The target is phenolic acid decarboxylase.

Target sequence: MSLDAIINKHVVYVYDNDWKYEAWYKSANRIVYKIHSGPMGGRSNYQECSMRAIREDIFMISWIEETGTVVTTVVDLTQKRIHSYINFSKNHWQQPNIAHGHYLKDAWRELAKVDSSKGETLTTDRKIVSESADIVEIFDGPGDLEDIDPNAPTL

Starting minibinder: MTARERRIERLRPRVDALYARFAAADPDDEQARVNAIILEVIAKQDLSKFTRQELNDLQRDLNYMENQ

Folding the sequences together gives this model.
């Protein structure tokens, strides 16, 4: 099964808990996204991701963020739903208001390095959010999302 | 001096003041520790290389931290 149906797609989706997100699947290994509401509202980001076709028009798309947060989504284009497992790092969940923009990636890397060197980060101290969303808008291309340098480091 | 350059000149001292505030906080205040580490890195960044969106995001983050 190919990735043709998802590559270059832009989705706006609203989780059942009213968190509004949008994502552009720029390539087979790049996602660009913005969070409009919820505790993470105001965050925009880009990540290297992995994509796997589960079946025709259903894709698993996963990534790790500079904050240590891990995300897996199942994007179902037939039902226009997204099913997400979001594994927030402790620091990201507790400090969402200092994780808004791309300029912070180096700062978050330094924070992770400091915590690791002191043994202060617990691997199980996580906030898990498992939610589903309706795709309310779908089109091709970046829309209003910033087209970040394709060679920029994501972590 | 451009409007962009004036914006950057106003942001720099806010970063420095917040860093000084959080670095002086109780060492057991975990939120202050996280903020100080993040602000120390921001203080070393060259803001003249930030995009407009990055400056907007920085300003939003500083506004939040100043009201803690």
């Amino acid at each position: 099964m190919s990735l043709d149906a998802i590559i270059n797609k832009h989705v706006v989706y609203v989780y059942d808990n009213d968190w509004k997100y949008e994502a552009w699947y720029k390539s087979a290994n790049r996602i660009v996204y913005k969070i409009h509401s919820g505790p993470m509202g105001g965050r925009s980001n880009y990540q290297e991701c992995s994509m796997r076709a589960i079946r025709e028009d259903i894709f698993m798309i996963s990534w790790i963020e500079e904050t240590g947060t891990v995300v897996t989504t199942v994007v179902d284009l037939t039902q226009k739903r997204i099913h997400s497992y979001i594994n927030f790092s402790k620091n990201h969940w507790q400090q969402p208001n200092i994780a808004h923009g791309h300029y912070l990636k180096d700062a978050w890397r330094e924070l992770a390095k400091v915590d690791s060197s002191k043994g202060e980060t617990l691997t199980t101290d996580r906030k898990i959010v498992s939610e589903s969303a309706d795709i309310v808008e779908i089109f091709d291309g970046p829309g209003d999302l910033e087209d970040i340098d394709p060679n920029a480091p994501t972590l | 001096m451009t409007a962009r350059e004036r914006r950057i000149e106003r942001l720099r001292p806010r970063v420095d003041a917040l860093y000084a505030r959080f670095a002086a906080a109780d060492p057991d205040d975990e939120q202050a520790r996280v903020n100080a580490i993040i602000l120390e890195v921001i203080a070393k960044q060259d803001l003249s290389k930030f995009t407009r969106q990055e400056l907007n995001d920085l300003q939003r983050d500083l506004n939040y931290m100043e009201n803690q």

All structures here are predicted, and every binding outcome is computed from them rather than measured.

## Step 1: Ile37Met

Problem: The binder's Ile37 rests against target Glu110, Leu111 and Val114. What does Ile37Met do to the predicted strength of the complex?

Solution: It weakens it, so the starting design remains the parent, the best design so far. The variant has no reliable pose, but flexible methionine may fit less well than a compact, branched side chain.

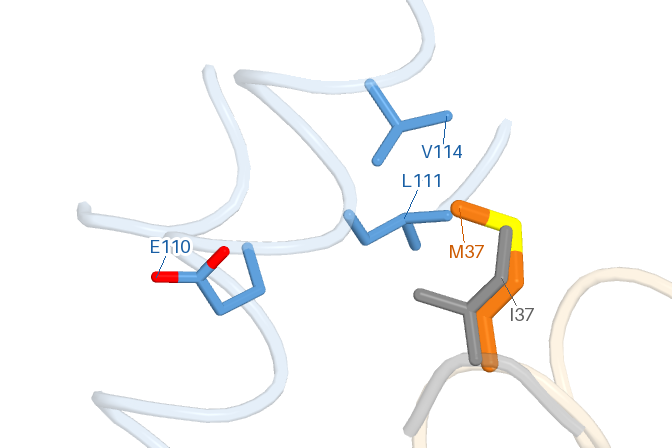
Ile37Met beside target Glu110, Leu111 and Val114, with the old side chain gray, the new one orange and target residues blue. Here and below, any dashes link polar atoms that lie close in one sampled model; some don't hold up in repeat predictions, and the text doesn't count them.

## Step 2: Phe50Ile and Glu54Tyr

Problem: Binder Phe50 and Glu54 both touch target Tyr103. Relative to the parent, is the Phe50Ile, Glu54Tyr variant a tighter or looser predicted binder?

Solution: Much looser, with an uncertain placement. Either mutation could disturb the fit around the target's ring.

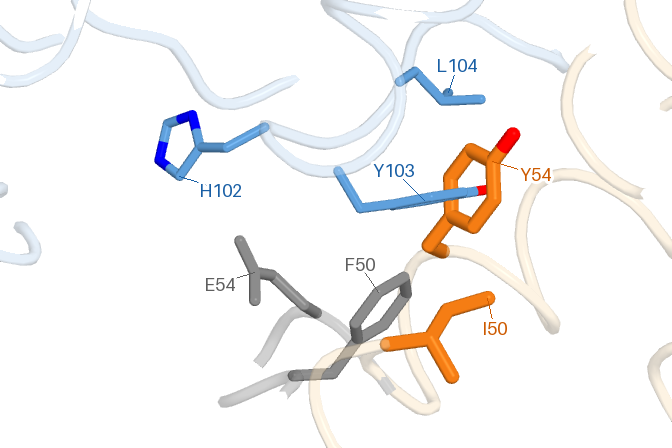
Phe50Ile and Glu54Tyr, overlaid on the parent's pose, near target His102, Tyr103 and Leu104.

## Step 3: Val34Ile and Ile37Glu

Problem: Binder Val34 meets target Gln95 and Leu111, while Ile37 meets target Glu110, Leu111 and Val114. Does Val34Ile with Ile37Glu raise predicted binding?

Solution: No, it lowers it sharply, and no dependable pose emerges. A negative charge near target Glu110 is a plausible cause, though untested alone.

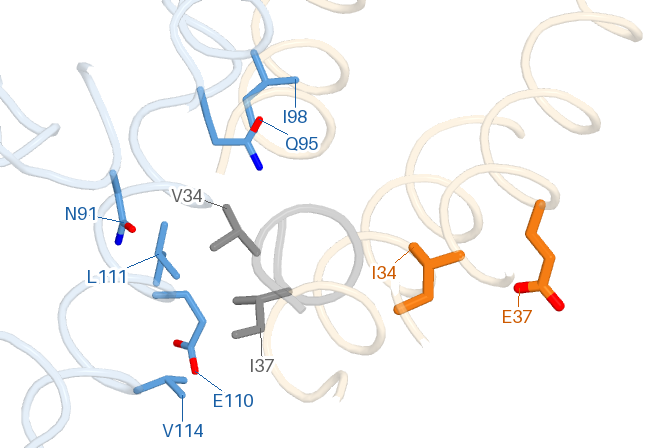
Val34Ile and Ile37Glu, overlaid on the parent's pose, near target Gln95, Glu110 and Leu111.

## Step 4: Arg33Trp and Leu58Phe

Problem: Binder Arg33 forms a salt bridge with target Asp115, and Leu58 touches target Tyr103. How do Arg33Trp and Leu58Phe affect the complex?

Solution: They are predicted to weaken it. The new contacts are uncertain, but tryptophan cannot form a salt bridge, and phenylalanine may crowd the tyrosine.

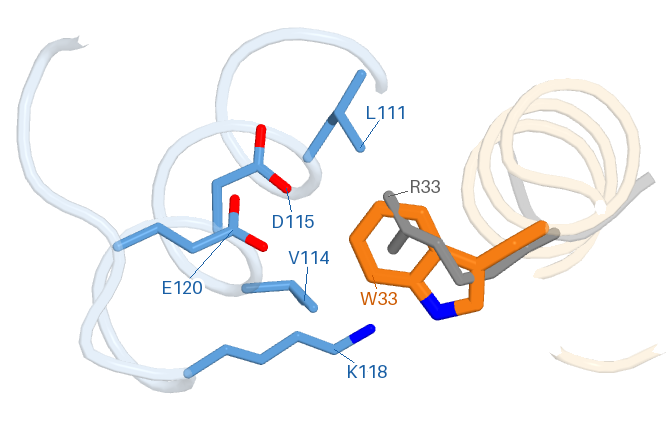
Arg33Trp near target Val114, Asp115 and Lys118.

## Step 5: Val34Ile and Met65Phe

Problem: Binder Val34 contacts target Gln95 and Leu111, and Met65 contacts target Ile98. Is predicted binding tighter or looser with Val34Ile and Met65Phe?

Solution: Tighter, and this variant becomes the parent. Ile34 sits against target Leu111, while Phe65 and its neighbor Tyr64 meet target Ile98. Fuller hydrophobic packing probably helps, through either mutation or both.

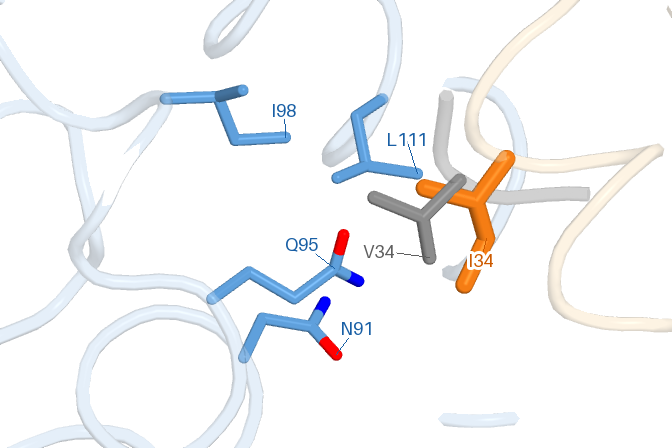
Val34Ile near target Gln95, Ile98 and Leu111.

## Step 6: Ile38Lys and Arg60Tyr

Problem: Binder Ile38 lies against target Ile98 and Ala107, while Arg60 grazes target Gly42 and His100. Do Ile38Lys and Arg60Tyr raise binding?

Solution: They don't; predicted binding falls steeply, leaving no trustworthy pose. Burying lysine's charge among nonpolar groups would likely be costly.

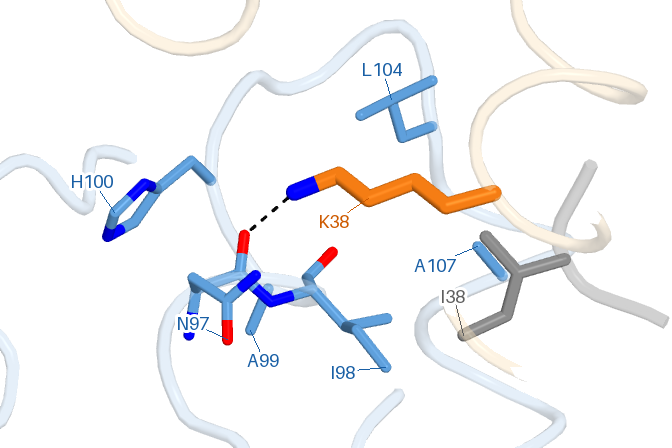
Ile38Lys near target Ile98, Leu104 and Ala107.

## Step 7: Glu54Val and Leu58Ile

Problem: Glu54 and Leu58, on the binder's third helix, both contact target Tyr103. What do Glu54Val and Leu58Ile do to the complex's modelled strength?

Solution: They weaken it greatly. Both still reach the tyrosine, but binder Arg33 loses its bridge to target Asp115. Valine and isoleucine branch close to the backbone, which may unsettle this helix.

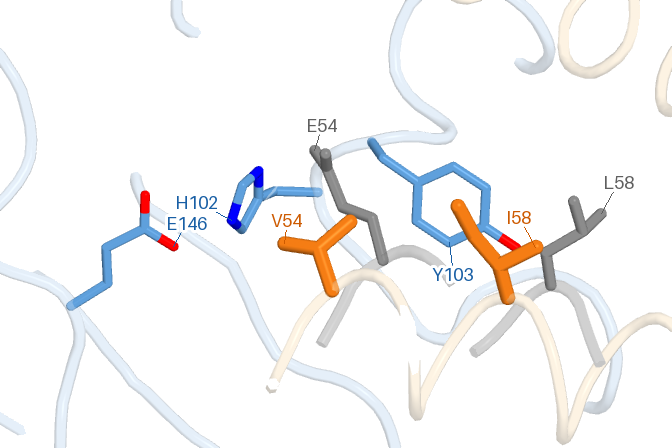
Glu54Val and Leu58Ile near target His102, Tyr103 and Glu146.

## Step 8: Gln31His and Asp57Tyr

Problem: Binder Gln31 hydrogen-bonds to target Gln95, and Asp57 touches target Tyr103. Do Gln31His and Asp57Tyr make a tighter or looser binder?

Solution: Looser, the prediction says. His31 hydrogen-bonds to target Gln95, while Tyr57 hydrogen-bonds to target Ser44 and touches Gly101 and Tyr103. These richer contacts don't explain the decline.

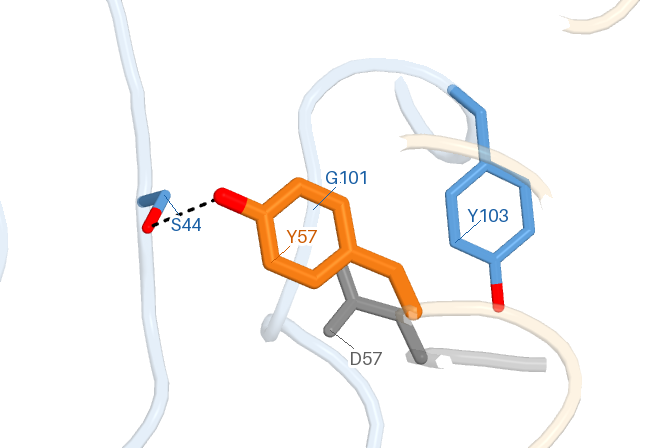
Asp57Tyr near target Ser44, Gly101 and Tyr103.

## Step 9: Ile38Tyr and Glu54Asp

Problem: Binder Ile38 contacts target Ile98 and Ala107, and Glu54 contacts target Tyr103. Do Ile38Tyr and Glu54Asp raise computed binding?

Solution: No, they lower it substantially, and the pose is unresolved. Tyrosine may be too large for its site, and aspartate generally suits helices less well than glutamate.

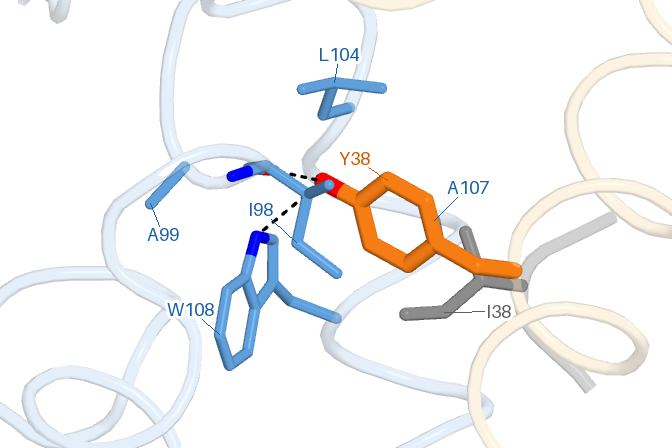
Ile38Tyr near target Ile98, Ala107 and Trp108.

## Step 10: Asn35Leu

Problem: Asn35, on the binder's second helix, only brushes target Gln95. What does Asn35Leu do to the predicted strength of the complex?

Solution: It strengthens it greatly and joins the parent. Leu35 reaches target Ile98 as binder Tyr64 lets go of it, and binder Gln31 settles against target Gln95. Leucine likely covers this hydrophobic spot better than a polar amide can.

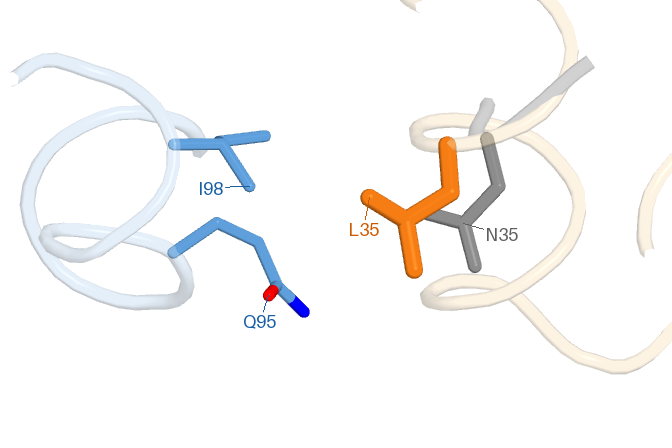
Asn35Leu near target Gln95 and Ile98.

## Step 11: Phe50Trp

Problem: Phe50, in a binder loop, leans on target Tyr103. Is the Phe50Trp variant expected to bind more tightly or loosely than the parent?

Solution: Far more loosely. Trp50 still touches the tyrosine, but binder Ile42 loses contact with it, and binder Gln45 loses a hydrogen bond to its backbone. The larger ring may shift the binder unfavorably, despite new contacts around target Gln95.

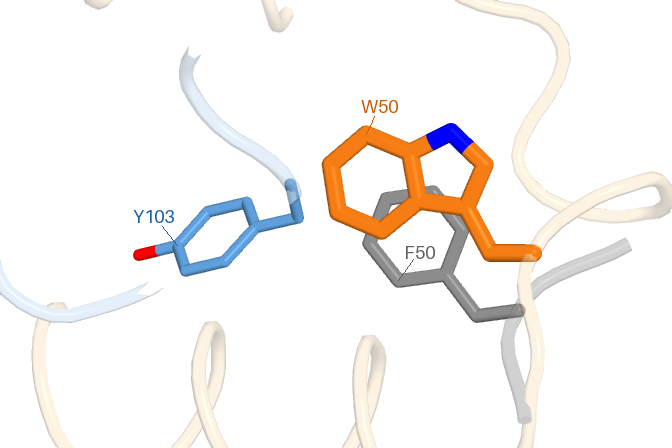
Phe50Trp beside target Tyr103.

## Step 12: Ala36Val and Ile37Val

Problem: Binder Ala36 has no consistent target contact, while Ile37 touches target Glu110, Leu111 and Val114. Do Ala36Val and Ile37Val raise binding?

Solution: They don't; predicted binding drops. Val37 keeps the same partners, Val36 gains none, and hydrogen bonds appear elsewhere. The contacts offer no clear cause, though adjacent valines may destabilize the helix.

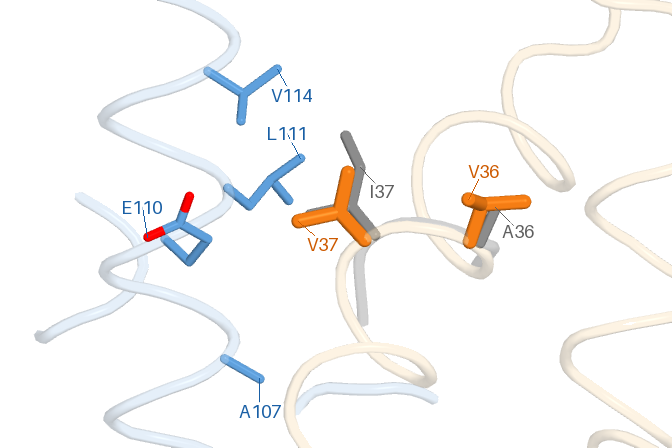
Ala36Val and Ile37Val with target Glu110, Leu111 and Val114.

## Step 13: Glu30Arg

Problem: Binder Glu30 makes only glancing contact with target Asn91. How does Glu30Arg change the complex's computed strength?

Solution: It weakens it. Arg30 hydrogen-bonds to target Asn91 and forms salt bridges with target Asp115 and Glu120, but binder Arg33 loses its own bridge. The two arginines may compete for the same aspartate.

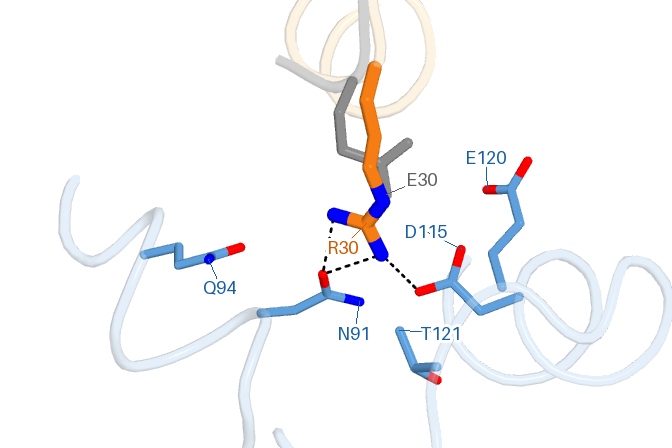
Glu30Arg near target Asn91, Asp115 and Glu120.

## Step 14: Arg60Tyr

Problem: Binder Arg60 now rests on target His100. Does Arg60Tyr alone give tighter or looser predicted binding?

Solution: Looser. Tyr60 hardly reaches the histidine, which may outweigh a new hydrogen bond from binder Tyr64 to target Asn97. The loss is milder than in step 6, suggesting that Ile38Lys added harm there, although the parents differ.

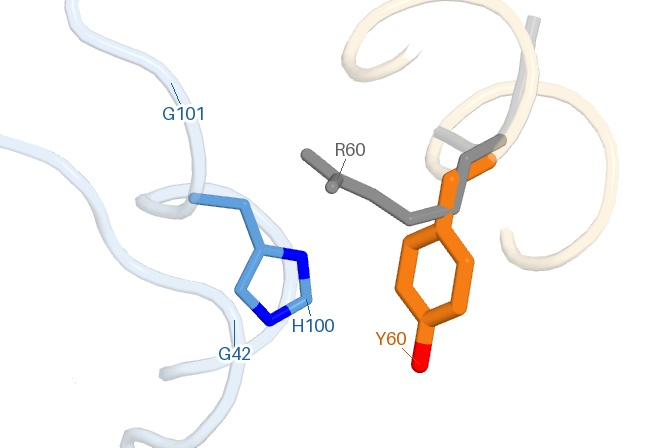
Arg60Tyr near target Gly42, His100 and Gly101.

## Step 15: Ile38Phe and Phe50Val

Problem: Binder Ile38 touches target Ala107 and Trp108, and Phe50 touches target Tyr103. Do Ile38Phe and Phe50Val improve modelled binding?

Solution: No, it falls sharply. Phe38 adds contacts with target Ile98, Leu104 and Leu111, while Val50 has no lasting hold on the target. Crowding at the first site, a gap at the second, or both could be responsible.

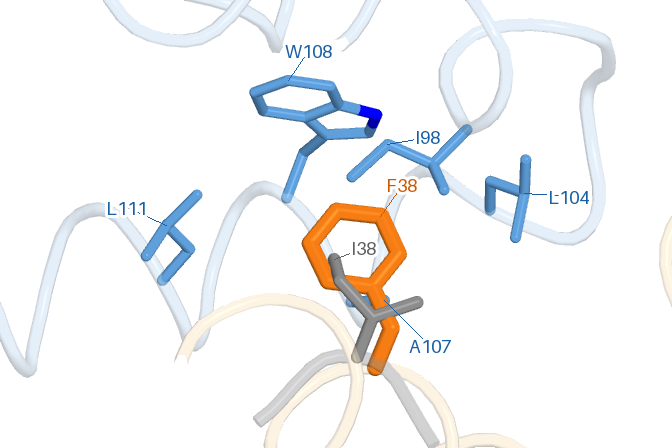
Ile38Phe among target Ile98, Leu104, Ala107, Trp108 and Leu111.

## Step 16: Gln31Phe and Ile37Val

Problem: Binder Gln31 meets target Gln95, and Ile37 meets target Glu110, Leu111 and Val114. What do Gln31Phe and Ile37Val do to the complex?

Solution: They are predicted to strengthen it, and both carry forward. Phe31 spans target Gln95 and Ile98, while Val37 keeps target Glu110 and Leu111. Extra cover for target Ile98, which binder Ile38 also regains, may explain the gain, but neither mutation is tested alone.

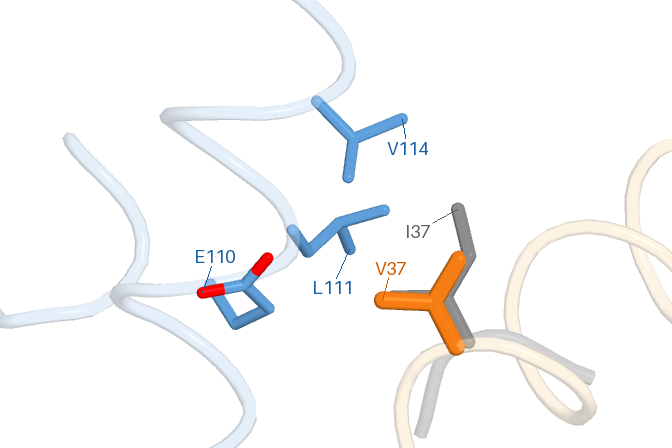
Ile37Val near target Glu110, Leu111 and Val114.

## Step 17: Val37Asn and Val41Ala

Problem: Binder Val37 contacts target Glu110 and Leu111, and Val41 contacts target Asp106, Ala107 and Glu110. Is the Val37Asn, Val41Ala variant a tighter or looser predicted binder?

Solution: Much looser. Asn37 loses target Glu110, Ala41 loses target Asp106, and binder Phe31 and Ile34 also shed contacts. A polar residue and a smaller one probably loosen packing along the helix.

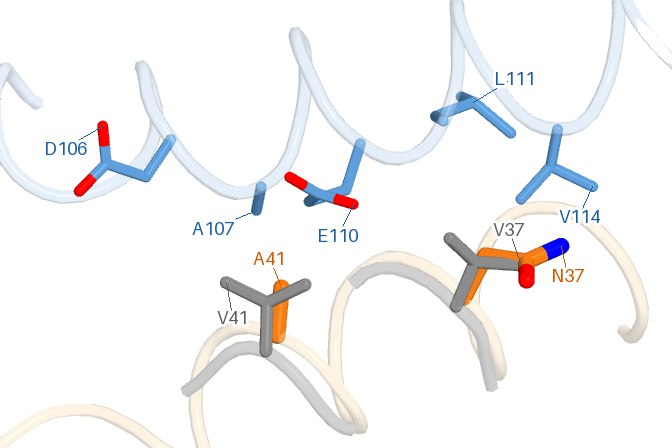
Val37Asn and Val41Ala near target Asp106, Ala107, Glu110 and Leu111.

## Step 18: Ile38Val and Ile42Asn

Problem: Binder Ile38 nestles against target Ile98, Ala107 and Trp108, and Ile42 against target Tyr103. Do Ile38Val and Ile42Asn raise predicted binding?

Solution: No, they lower it greatly, and the binder cannot be placed reliably. Both remove hydrophobic surface, a likely cause.

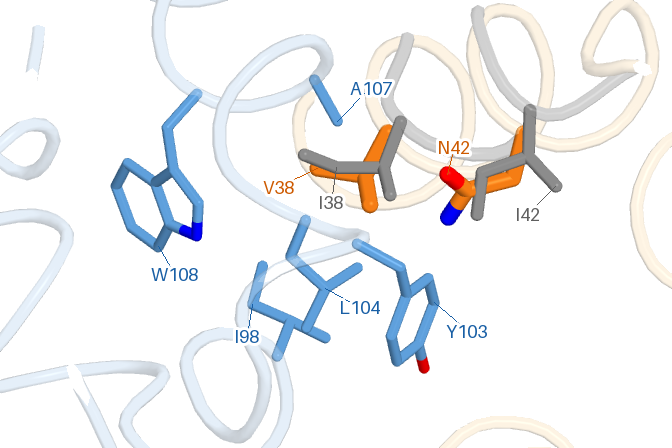
Ile38Val and Ile42Asn near target Ile98, Tyr103, Ala107 and Trp108.

## What this target wants

The best design carries Gln31Phe, Val34Ile, Asn35Leu, Ile37Val and Met65Phe. It has a confidently modelled interface and is predicted to bind far better than the start.

Final sequence: MTARERRIERLRPRVDALYARFAAADPDDEFARILAVILEVIAKQDLSKFTRQELNDLQRDLNYFENQ

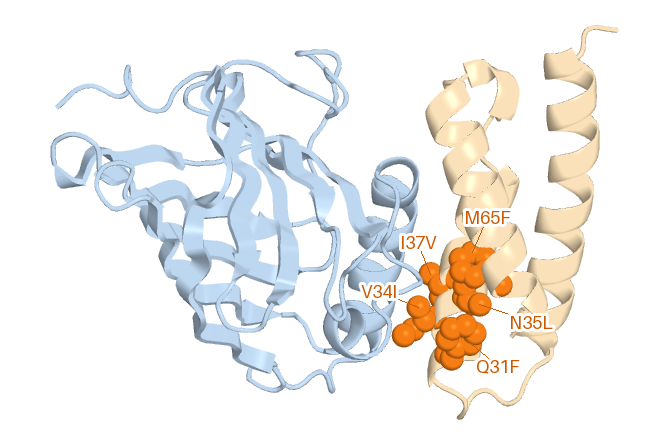
The final complex, with the target pale blue, the binder pale orange and side chains that differ from the start as orange spheres.

The predictions favor a hydrophobic face on the binder's second helix. Phe31, Leu35 and Ile38 surround target Ile98, joined by Phe65 from the third helix, and Leu35 has the clearest individual support. The binder's branched Ile34, Val37 and Val41 extend this face across target Ala107, Glu110 and Leu111.

Target Tyr103 is the other focus, held by binder Ile42, Phe50, Glu54, Asp57 and Leu58, with a hydrogen bond from Asp61. At the edges, binder Arg33 pairs with target Asp115, and binder Tyr64 hydrogen-bonds to target Asn97.

The predictions disfavor tryptophan at binder position 50, tyrosine at 60 and a competing arginine at 30. Paired mutations also argue, less directly, against polar residues at 37 and 42, smaller ones at 50, and replacing Ile38. Overall they favor nonpolar side chains sized to their sites, since extra contacts alone often fail to improve predicted binding.